A binder to this site on the DinB-like domain-containing protein from Deinococcus faces mixed chemistry. Aromatic rings that favor burial lie among arginine, histidine and glutamine side chains that need polar partners, and one surface must suit both. The binder here is a nanobody, numbered sequentially along its chain rather than by an antibody scheme. All structures and outcomes below are computed predictions, and none comes from an experiment.

Target sequence: MNSVTRPQSGDYPPFYARYVNLAPEDDVVGAMLAQAPITRAAILSFAERPDFRYAPDKWSVKGVMGHMADTERVFGFRALWFARADPSPLPGFEQDGWMAASDFEAQPLEALLAGFEAARTSNLHLLRQLAPEAWERRGQASGHDFTVRAYAHLLLGHERAHLQILAERYT

Starting nanobody: QVQLVESGGGLVQPGGSLRLSCAASRSNIKDHPTGWYRQAPGKERESVASHLLGGRIKYADSVKGRFTISRDNAKNTVYLQMNSLKPEDTAVYYCTTMATGSIEPSWGQGTQVTVSS

Predicted complex (target, then binder):
């Protein structure tokens, strides 16, 4: 059993609290495992309208799914970096520029979902292998200080934030 | 995709006041955490004041009682009222927000505040 503790207020910048609060479970790895079928069902509920946007300047369902996959990779890499105690700071991620450079709209929705699931599987393998002390290690990304534990909860919380947006706005 | 434009910086004497404004476009700031950071030469960017979700407001200890953050949702604008300014408040001040679903805050270009006699 790694830690049973949630991230504390000093473990992430205050702006990220919205995501940490969406992942309140002490056993975040178990919560990610339980989340997987929920996310899959939610995304596949858009199978008949994958190009839908609730407003012209908003991302399509495919865009949201592709962004979730990109974020899974970025947050997972940050967690790995900090868990390995690398002292080098990591750069930021400009999501609108990445969206503009993406080919998400050309992909089937299920292929984008599979990309997210593959990235999640990789991250779960990493997290389950970490020694307890690795969860407490810290690093810098985009000028902010985080623990590995915080990023584990951010993986789940960011996923849930987008599912909420999909449920509430993509009606 | 939010755009943030800061204004209101300048040169001011110690003990003086300035009001910074941050006009946002392409997104409504009322639904997102917003705030002000500053960066002095050779130093790391630091949080000054934050207007968080649920109405919670936080200040850095160094500015408590002197600075006030506020929002005008109709104008989509965030303000920082800075009173009793000290030379150590000299920095570039940045407006920031974090839209729902974003993995990084968005930042403005910054506005220079210089406190010198």
């Amino acid at each position: 059993m790694n830690s049973v503790t949630r991230p504390q207020s000093g473990d992430y910048p205050p702006f990220y609290a919205r995501y940490v609060n969406l992942a309140p479970e002490d056993d975040v790895v178990g919560a990610m495992l339980a989340q997987a079928p929920i996310t899959r069902a939610a995304i596949l509920s858009f199978a008949e309208r994958p190009d839908f946007r609730y407003a012209p300047d908003k991302w399509s369902v495919k865009g949201v799914m592709g962004h979730m996959a990109d974020t899974e990779r970025v947050f997972g890499f940050r967690a790995l970096w900090f868990a390995r105690a690398d002292p080098s700071p990591l750069p930021g991620f400009e999501q609108d520029g990445w969206m503009a450079a993406s080919d998400f709209e050309a992909q089937p929705l299920e292929a984008l979902l599979a990309g997210f699931e593959a990235a999640r599987t990789s991250n779960l393998h990493l997290l389950r292998q970490l020694a307890p002390e690795a969860w407490e290690r810290r690093g810098q990304a985009s000028g902010h200080d985080f623990t590995v534990r915080a990023y584990a909860h951010l993986l789940l919380g960011h996923e849930r934030a987008h599912l909420q947006i999909l449920a509430e706005r993509y009606t | 995709q939010v755009q943030l434009v800061e204004s209101g910086g300048g040169l001011v004497q110690p003990g003086g006041s300035l009001r910074l404004s941050c006009a946002a476009s392409r997104s409504n700031i009322k639904d997102h955490p917003t705030g002000w950071y500053r960066q002095a030469p050779g130093k790391e960017r630091e949080s000054v004041a934050s207007h968080l979700l649920g109405g919670r407001i936080k200040y850095a200890d160094s500015v408590k009682g002197r600075f006030t953050i506020s929002r005008d949702n109709a104008k989509n604008t965030v303000y920082l009222q800075m009173n009793s300014l000290k030379p150590e408040d000299t920095a570039v001040y940045y407006c920031t927000t974090m839209a729902t679903g974003s993995i990084e805050p968005s930042w403005g270009q910054g506005t220079q505040v210089t406190v010198s006699s």

In the starting model, the nanobody's CDR3 loop reaches in among the target's Tyr16, Tyr19, Phe75 and Phe93, while residues from all three CDRs surround the target's Phe15. Mutations are always in the binder, and each design is made from and compared with the parent, the best design so far.

The first design changes threonine 97 to valine in CDR3, where the threonine only grazes the target's Phe15. As far as predicted binding goes, the mutation is detrimental. The model cannot place the variant reliably. Valine keeps threonine's shape but lacks its hydroxyl, which may support the loop; so faint a target contact does not explain the loss.

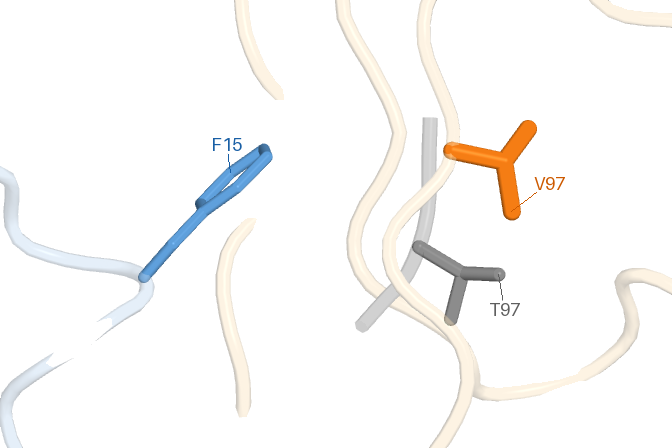
Threonine 97 to valine near the target's Phe15, with the old side chain gray, the new one orange and target residues blue. Throughout, dashed lines are the polar contacts of just the one model drawn; a bond that most other predictions lack is treated as absent in the text.

The next design combines threonine 96 to proline and threonine 100 to valine, both in CDR3. Thr96 rests against the target's Phe15, while Thr100 hydrogen-bonds to its Arg18 and touches its Ile165. If the binder is given this pair, it will likely bind much worse. No dependable complex emerges. Proline removes a backbone hydrogen-bond donor and valine a hydroxyl, and either could contribute.

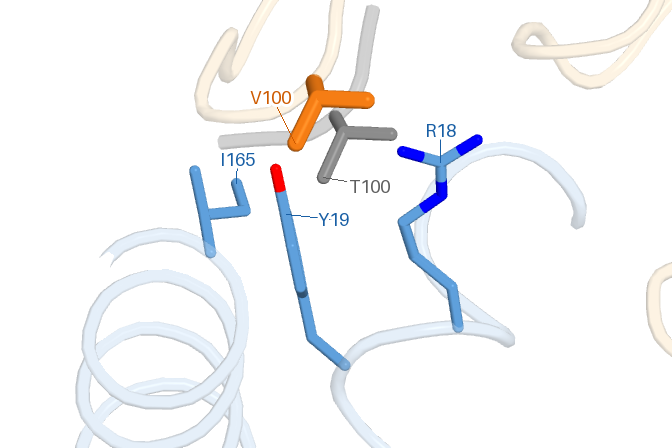
Threonine 100 to valine, with the target's Arg18, Tyr19 and Ile165.

Leucine 52 to phenylalanine is paired with threonine 100 to isoleucine. Leu52, in CDR2, lies against the target's Pro14 and Phe15, and Thr100 bonds to its Arg18. The model expects binding to fall steeply. The binder's position becomes uncertain. A ring may crowd the space that leucine fills, and isoleucine offers arginine no polar group, but these effects cannot be separated.

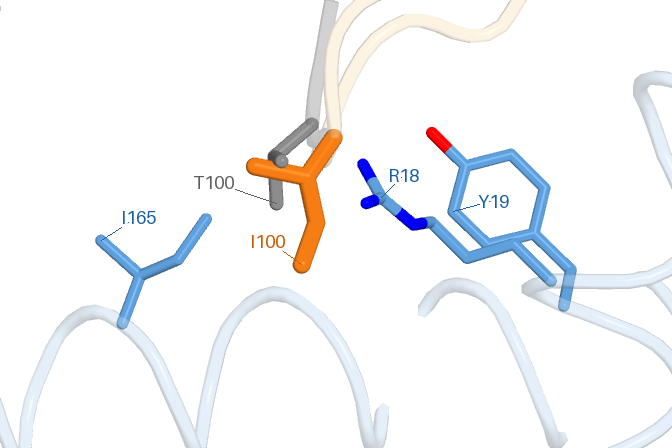
Threonine 100 to isoleucine, with the target's Arg18, Tyr19 and Ile165.

Glutamate 104 to asparagine alters a well-connected CDR3 residue. The glutamate forms a salt bridge with the target's Arg78, lies along its Gly92 and Phe93, and hydrogen-bonds to Ser142 and the Phe93 backbone. The variant is predicted to leave the binder far less able to bind. It has no trustworthy placement. The shorter, neutral amide may be unable to reproduce these polar contacts, though this need not mean that charge is essential.

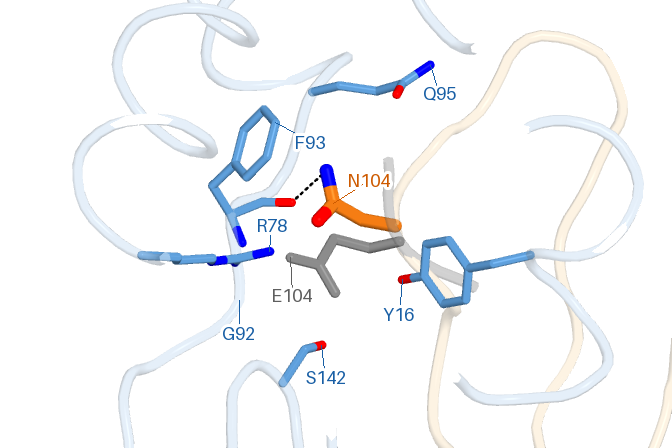
Glutamate 104 to asparagine, with target residues including Arg78, Phe93 and Ser142.

Glycine 101 to tyrosine comes with glutamate 104 to isoleucine. The backbone of Gly101, in CDR3, hydrogen-bonds to the target's Tyr19, His67, His158 and His162, and Glu104 pairs with its Arg78. In the model, the combination appears to impair binding severely. No reliable contacts can be read. A large ring may not fit where glycine sits, and isoleucine cannot replace glutamate's polar bonds; either might be responsible.

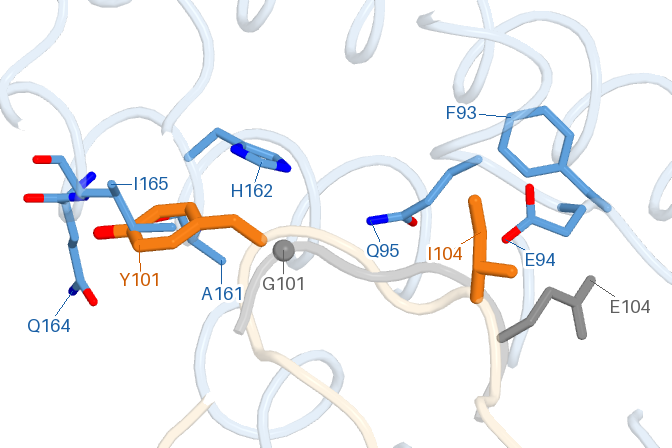
Glycine 101 to tyrosine and glutamate 104 to isoleucine, overlaid on the parent's pose near the target's Phe93, Gln95 and His162.

Another design joins glycine 35 to aspartate, in CDR1, with serine 102 to glycine, in CDR3. Gly35 just brushes the target's Phe15, while Ser102 hydrogen-bonds to its Gln95 and, through the backbone, Tyr19. The predicted strength of binding shrinks greatly. The model finds no convincing arrangement. A charge in a cramped spot near an aromatic ring could be costly, as could a looser CDR3, and neither mutation is tested alone.

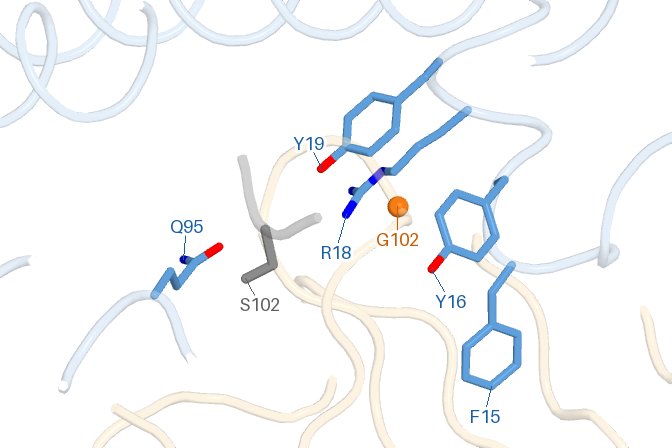
Serine 102 to glycine, overlaid on the parent's pose near the target's Arg18, Tyr19 and Gln95.

Leucine 52 to phenylalanine returns alongside lysine 58 to tyrosine, both in CDR2. Leu52 covers the target's Pro14 and Phe15, and the binder's Lys58 hardly reaches Pro14. For predicted binding, the pair is strongly detrimental. The complex is poorly defined. Both designs containing Phe52 fare badly, which is consistent with crowding, but each carries a second mutation.

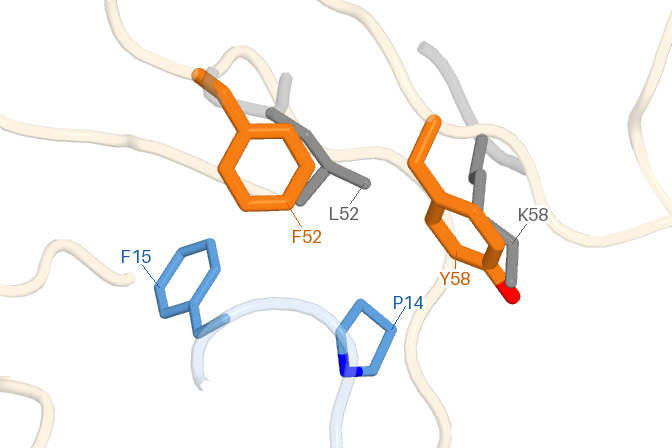
Leucine 52 to phenylalanine and lysine 58 to tyrosine, with the target's Pro14 and Phe15.

Threonine 100 to isoleucine is now combined with glycine 101 to serine. In the parent, these neighbors hydrogen-bond to the target's Arg18 and to its Tyr19 and nearby histidines, respectively. Given both mutations, the binder is expected to bind much worse. It cannot be positioned with any certainty. Removing a hydroxyl while adding a side chain next door may disturb this closely fitted turn.

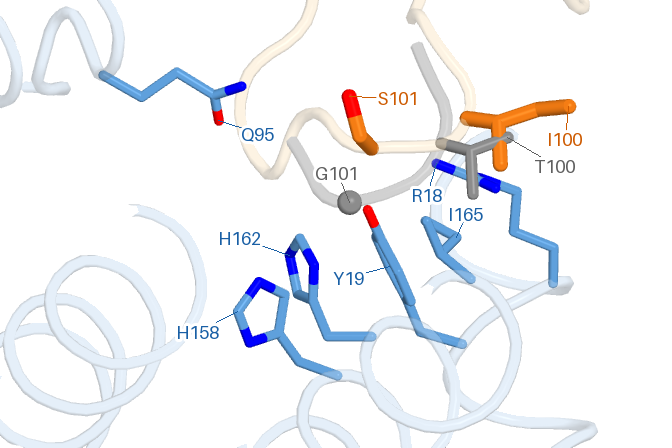
Threonine 100 to isoleucine and glycine 101 to serine, with target residues including Arg18, Tyr19 and His162.

Threonine 100 to valine is then made alone, at the residue that bonds to the target's Arg18 and touches its Ile165. The model expects binding to fall. Again the placement is unreliable. Because the two side chains are nearly the same shape, the result suggests that polarity matters here in this parent. The larger loss with Pro96 added implies that the proline carries a cost of its own.

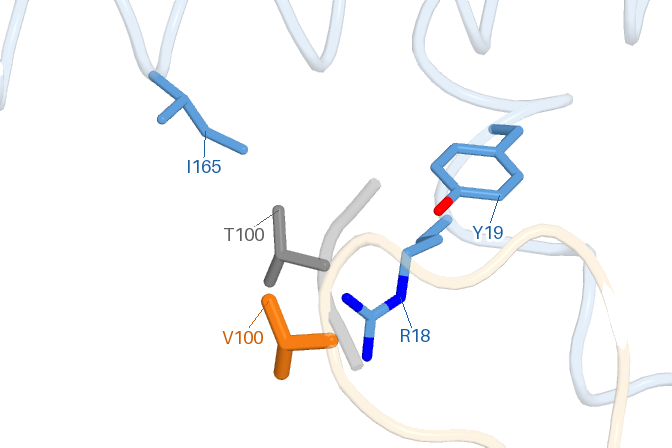
Threonine 100 to valine, with the target's Arg18, Tyr19 and Ile165.

Proline 33 to methionine changes a CDR1 residue that sits against the target's Phe15. The variant is predicted to leave the binder far better able to bind, and it becomes the parent. Met33 keeps the Phe15 contact, and its long, flexible side chain may fit the ring better or free the backbone from proline's constraint.

The interface also shifts elsewhere. The binder's Gly101 trades bonds to the target's Tyr19 and His162 for one to Gln95, and its Ile103 gains contact with Tyr19. In the framework, Gln1 leaves the target's Asp96, and Glu44 approaches the like-charged Asp145. The gain may therefore reflect a broader reseating of the binder.

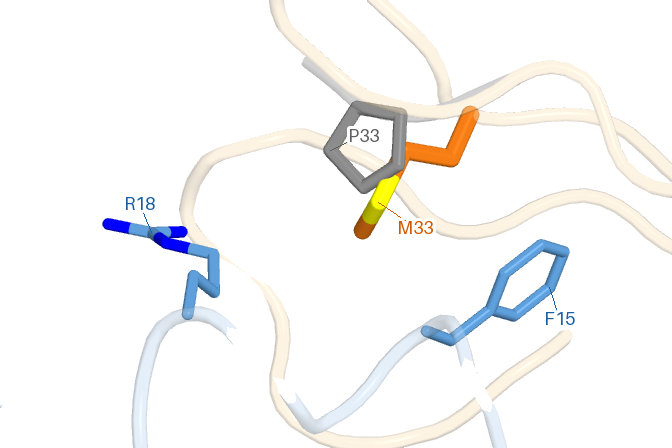
Proline 33 to methionine, with the target's Phe15 and Arg18.

Isoleucine 103 to valine shortens the CDR3 side chain nestled among the target's Tyr19, Phe75, Phe93 and His158, at a residue whose backbone bonds to Tyr16 and Gln95. The mutation appears to improve modelled binding and is carried forward. Valine retains all these contacts. The binder's Pro105 now meets the target's Ser142, although Ser102 loses its bond to Tyr19 and Glu104 its bond to the Phe93 backbone. The smaller branched side chain probably sits more comfortably in this aromatic pocket.

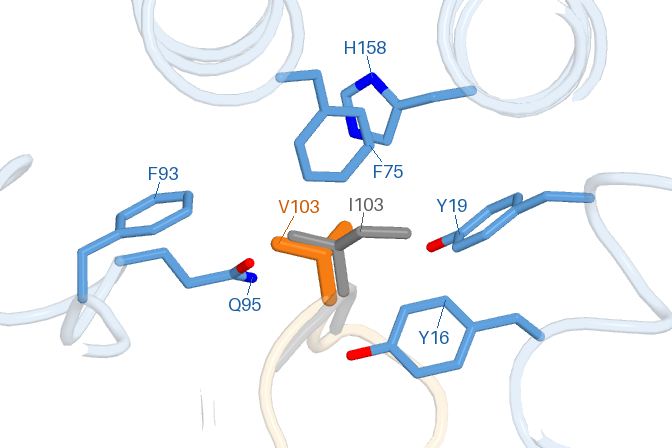
Isoleucine 103 to valine, with target residues including Tyr19, Phe75, Phe93 and His158.

Serine 50 to asparagine and glycine 55 to asparagine both lie in CDR2. Ser50 only skims the target's Pro14, and Gly55 has no consistent partner. The predicted strength of binding grows, and this design becomes the parent. Asn50 lies against Pro14, while Asn55 still makes no lasting contact. Closing the gap to Pro14 is a plausible cause, but an effect of Asn55 on the loop cannot be excluded.

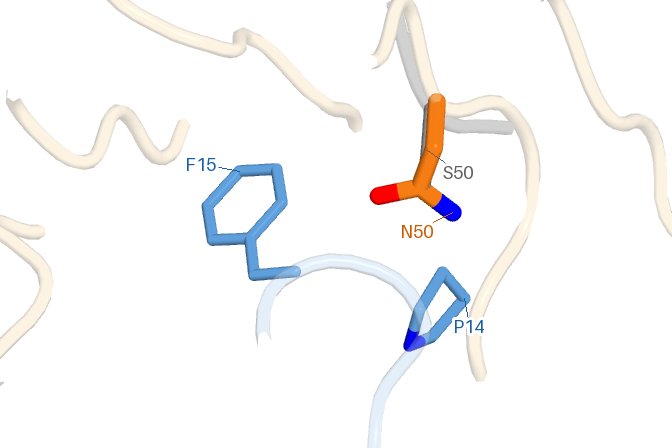
Serine 50 to asparagine, with the target's Pro14 and Phe15.

Alanine 99 to lysine affects a CDR3 residue whose backbone now hydrogen-bonds to the target's Arg18. As far as predicted binding goes, the mutation is neutral, and the parent is retained. Lys99 finds no stable partner. The binder's Met33 and Thr100 also lose contact with Arg18, and its Gly101 with Gln95, suggesting that these contacts are dispensable.

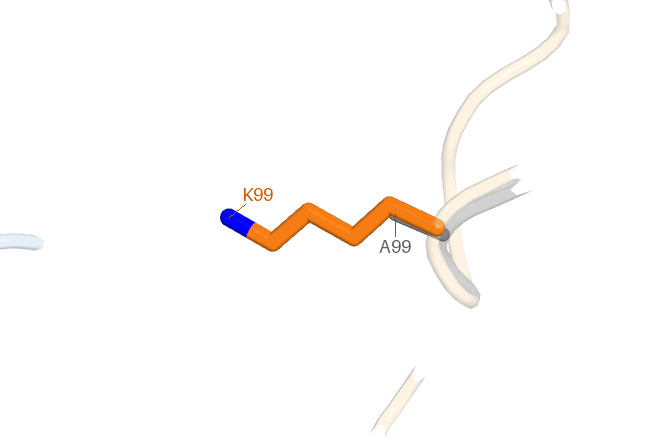
Alanine 99 to lysine, with no target residue close enough to be drawn.

Glycine 101 to aspartate adds a charged side chain where the backbone bonds to the target's Gln95. With this mutation, the binder will likely bind no differently, so it is not adopted. Asp101 keeps the same bond. The position no longer bonds to the target's histidines in this parent, which may explain why it has room for more than glycine.

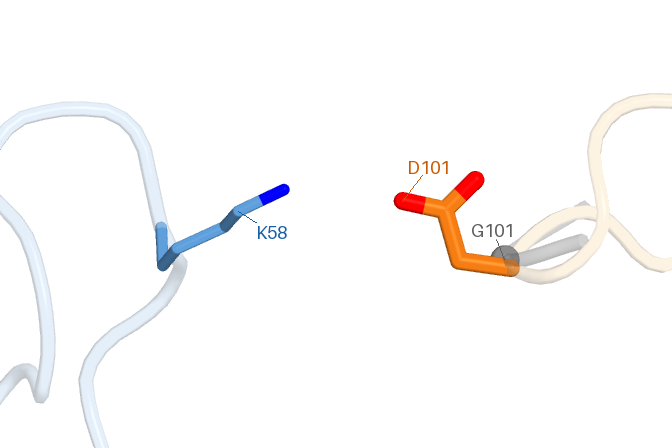
Glycine 101 to aspartate, with the target's Lys58.

Threonine 100 to arginine replaces a residue that now bonds to the target's Arg18 through its backbone. The model expects binding to hold, and the parent stays. Arg100 preserves that bond, though the binder's Ala99 loses its own. A backbone contact need not depend on the side chain, and arginine, unlike the valine and isoleucine tried in the starting design, remains polar.

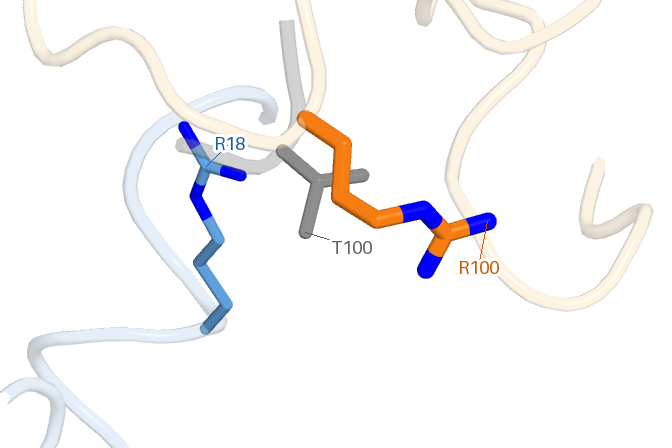
Threonine 100 to arginine, with the target's Arg18.

Glutamate 104 to leucine replaces the residue that pairs with the target's Arg78, bonds to its Ser142 and lies along Gly92 and Phe93. The variant is predicted to leave the binder much less able to bind. Leu104 touches Gly92, Phe93 and Glu94 of the target but makes no polar bonds. The binder's Val103 loses its bond to Gln95, and its Met33 and Ala99 lose Arg18. A bulky hydrocarbon probably suits these polar surroundings poorly and may displace the adjacent valine.

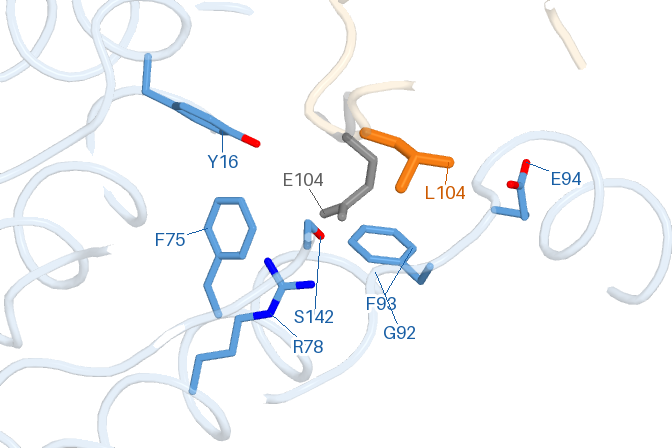
Glutamate 104 to leucine, with target residues including Arg78, Gly92, Phe93 and Glu94.

Glutamate 104 to serine puts a small hydroxyl in place of the same partner of the target's Arg78 and Ser142. It appears to have essentially no effect on modelled binding and is not kept. Ser104 hydrogen-bonds to the target's Phe93 backbone, while the binder's Met33, Ala99 and Ser102 lose contact with Arg18. The salt bridge thus seems replaceable by a well-placed hydrogen bond. Asparagine's poor showing may reflect its geometry or its different parent.

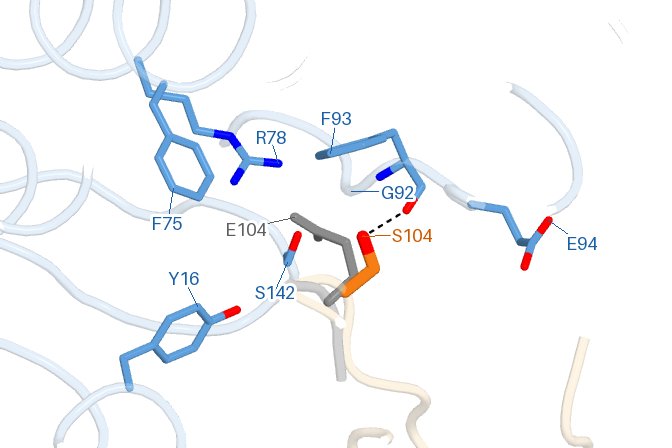
Glutamate 104 to serine, with target residues including Arg78, Phe93 and Ser142.

Alanine 99 to lysine is combined with serine 102 to glycine. Both original residues bond through the backbone to the target's Arg18, and Ser102 also to its Tyr19. The predicted strength of binding persists, and the parent is unchanged. Lys99 forms a salt bridge with the target's Asp96, and the backbones of Gly101 and Gly102 bond to its Tyr19. Several Arg18 contacts and the bond from Gly101 to Gln95 disappear, so gains and losses may cancel. Tolerance of Gly102 here casts suspicion on Asp35 in the earlier pairing, although the parents differ.

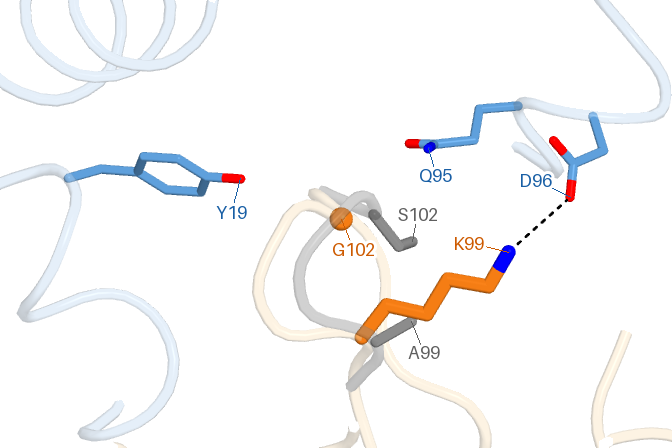
Alanine 99 to lysine and serine 102 to glycine, with the target's Tyr19, Gln95 and Asp96.

The best design overall carries proline 33 to methionine, serine 50 to asparagine, glycine 55 to asparagine and isoleucine 103 to valine. It is predicted to bind far better than the starting nanobody, and its interface is modelled with confidence.

Final nanobody: QVQLVESGGGLVQPGGSLRLSCAASRSNIKDHMTGWYRQAPGKERESVANHLLGNRIKYADSVKGRFTISRDNAKNTVYLQMNSLKPEDTAVYYCTTMATGSVEPSWGQGTQVTVSS

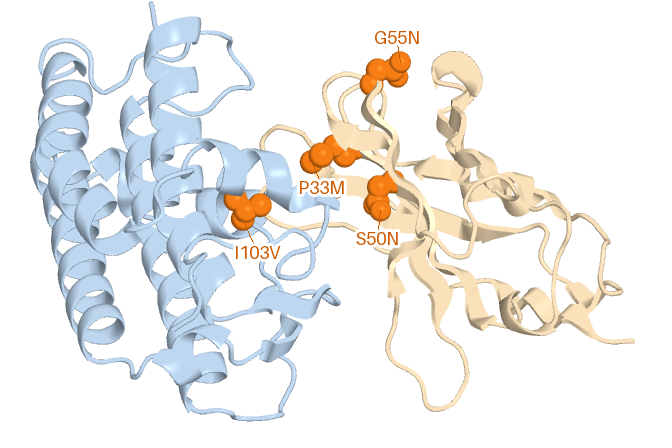
The final complex, with the target pale blue, the binder pale orange and side chains that differ from the start as orange spheres.

The predictions favor close, mostly nonpolar coverage of the target's Pro14 and Phe15, supplied by the binder's Met33, Asn50, Leu52, Thr96, Met98 and Pro105. They favor a compact branched side chain at binder position 103, valine over isoleucine, in the pocket of Tyr19, Phe75, Phe93 and His158, with its backbone bonded to Tyr16 and Gln95. Position 104 is best served by glutamate reaching the target's Arg78 or serine reaching its Phe93 backbone. In the final design, positions 99 to 102 bind through their backbone and accept the charged or glycine replacements tried without predicted gain.

The predictions disfavor leucine or asparagine at binder position 104 and, at least in the starting design, valine at 97 or 100. Proline at 96, aspartate at 35, phenylalanine at 52, tyrosine at 58 or 101, serine at 101 and isoleucine at 100 or 104 also warrant caution, though each appears only in a double mutant.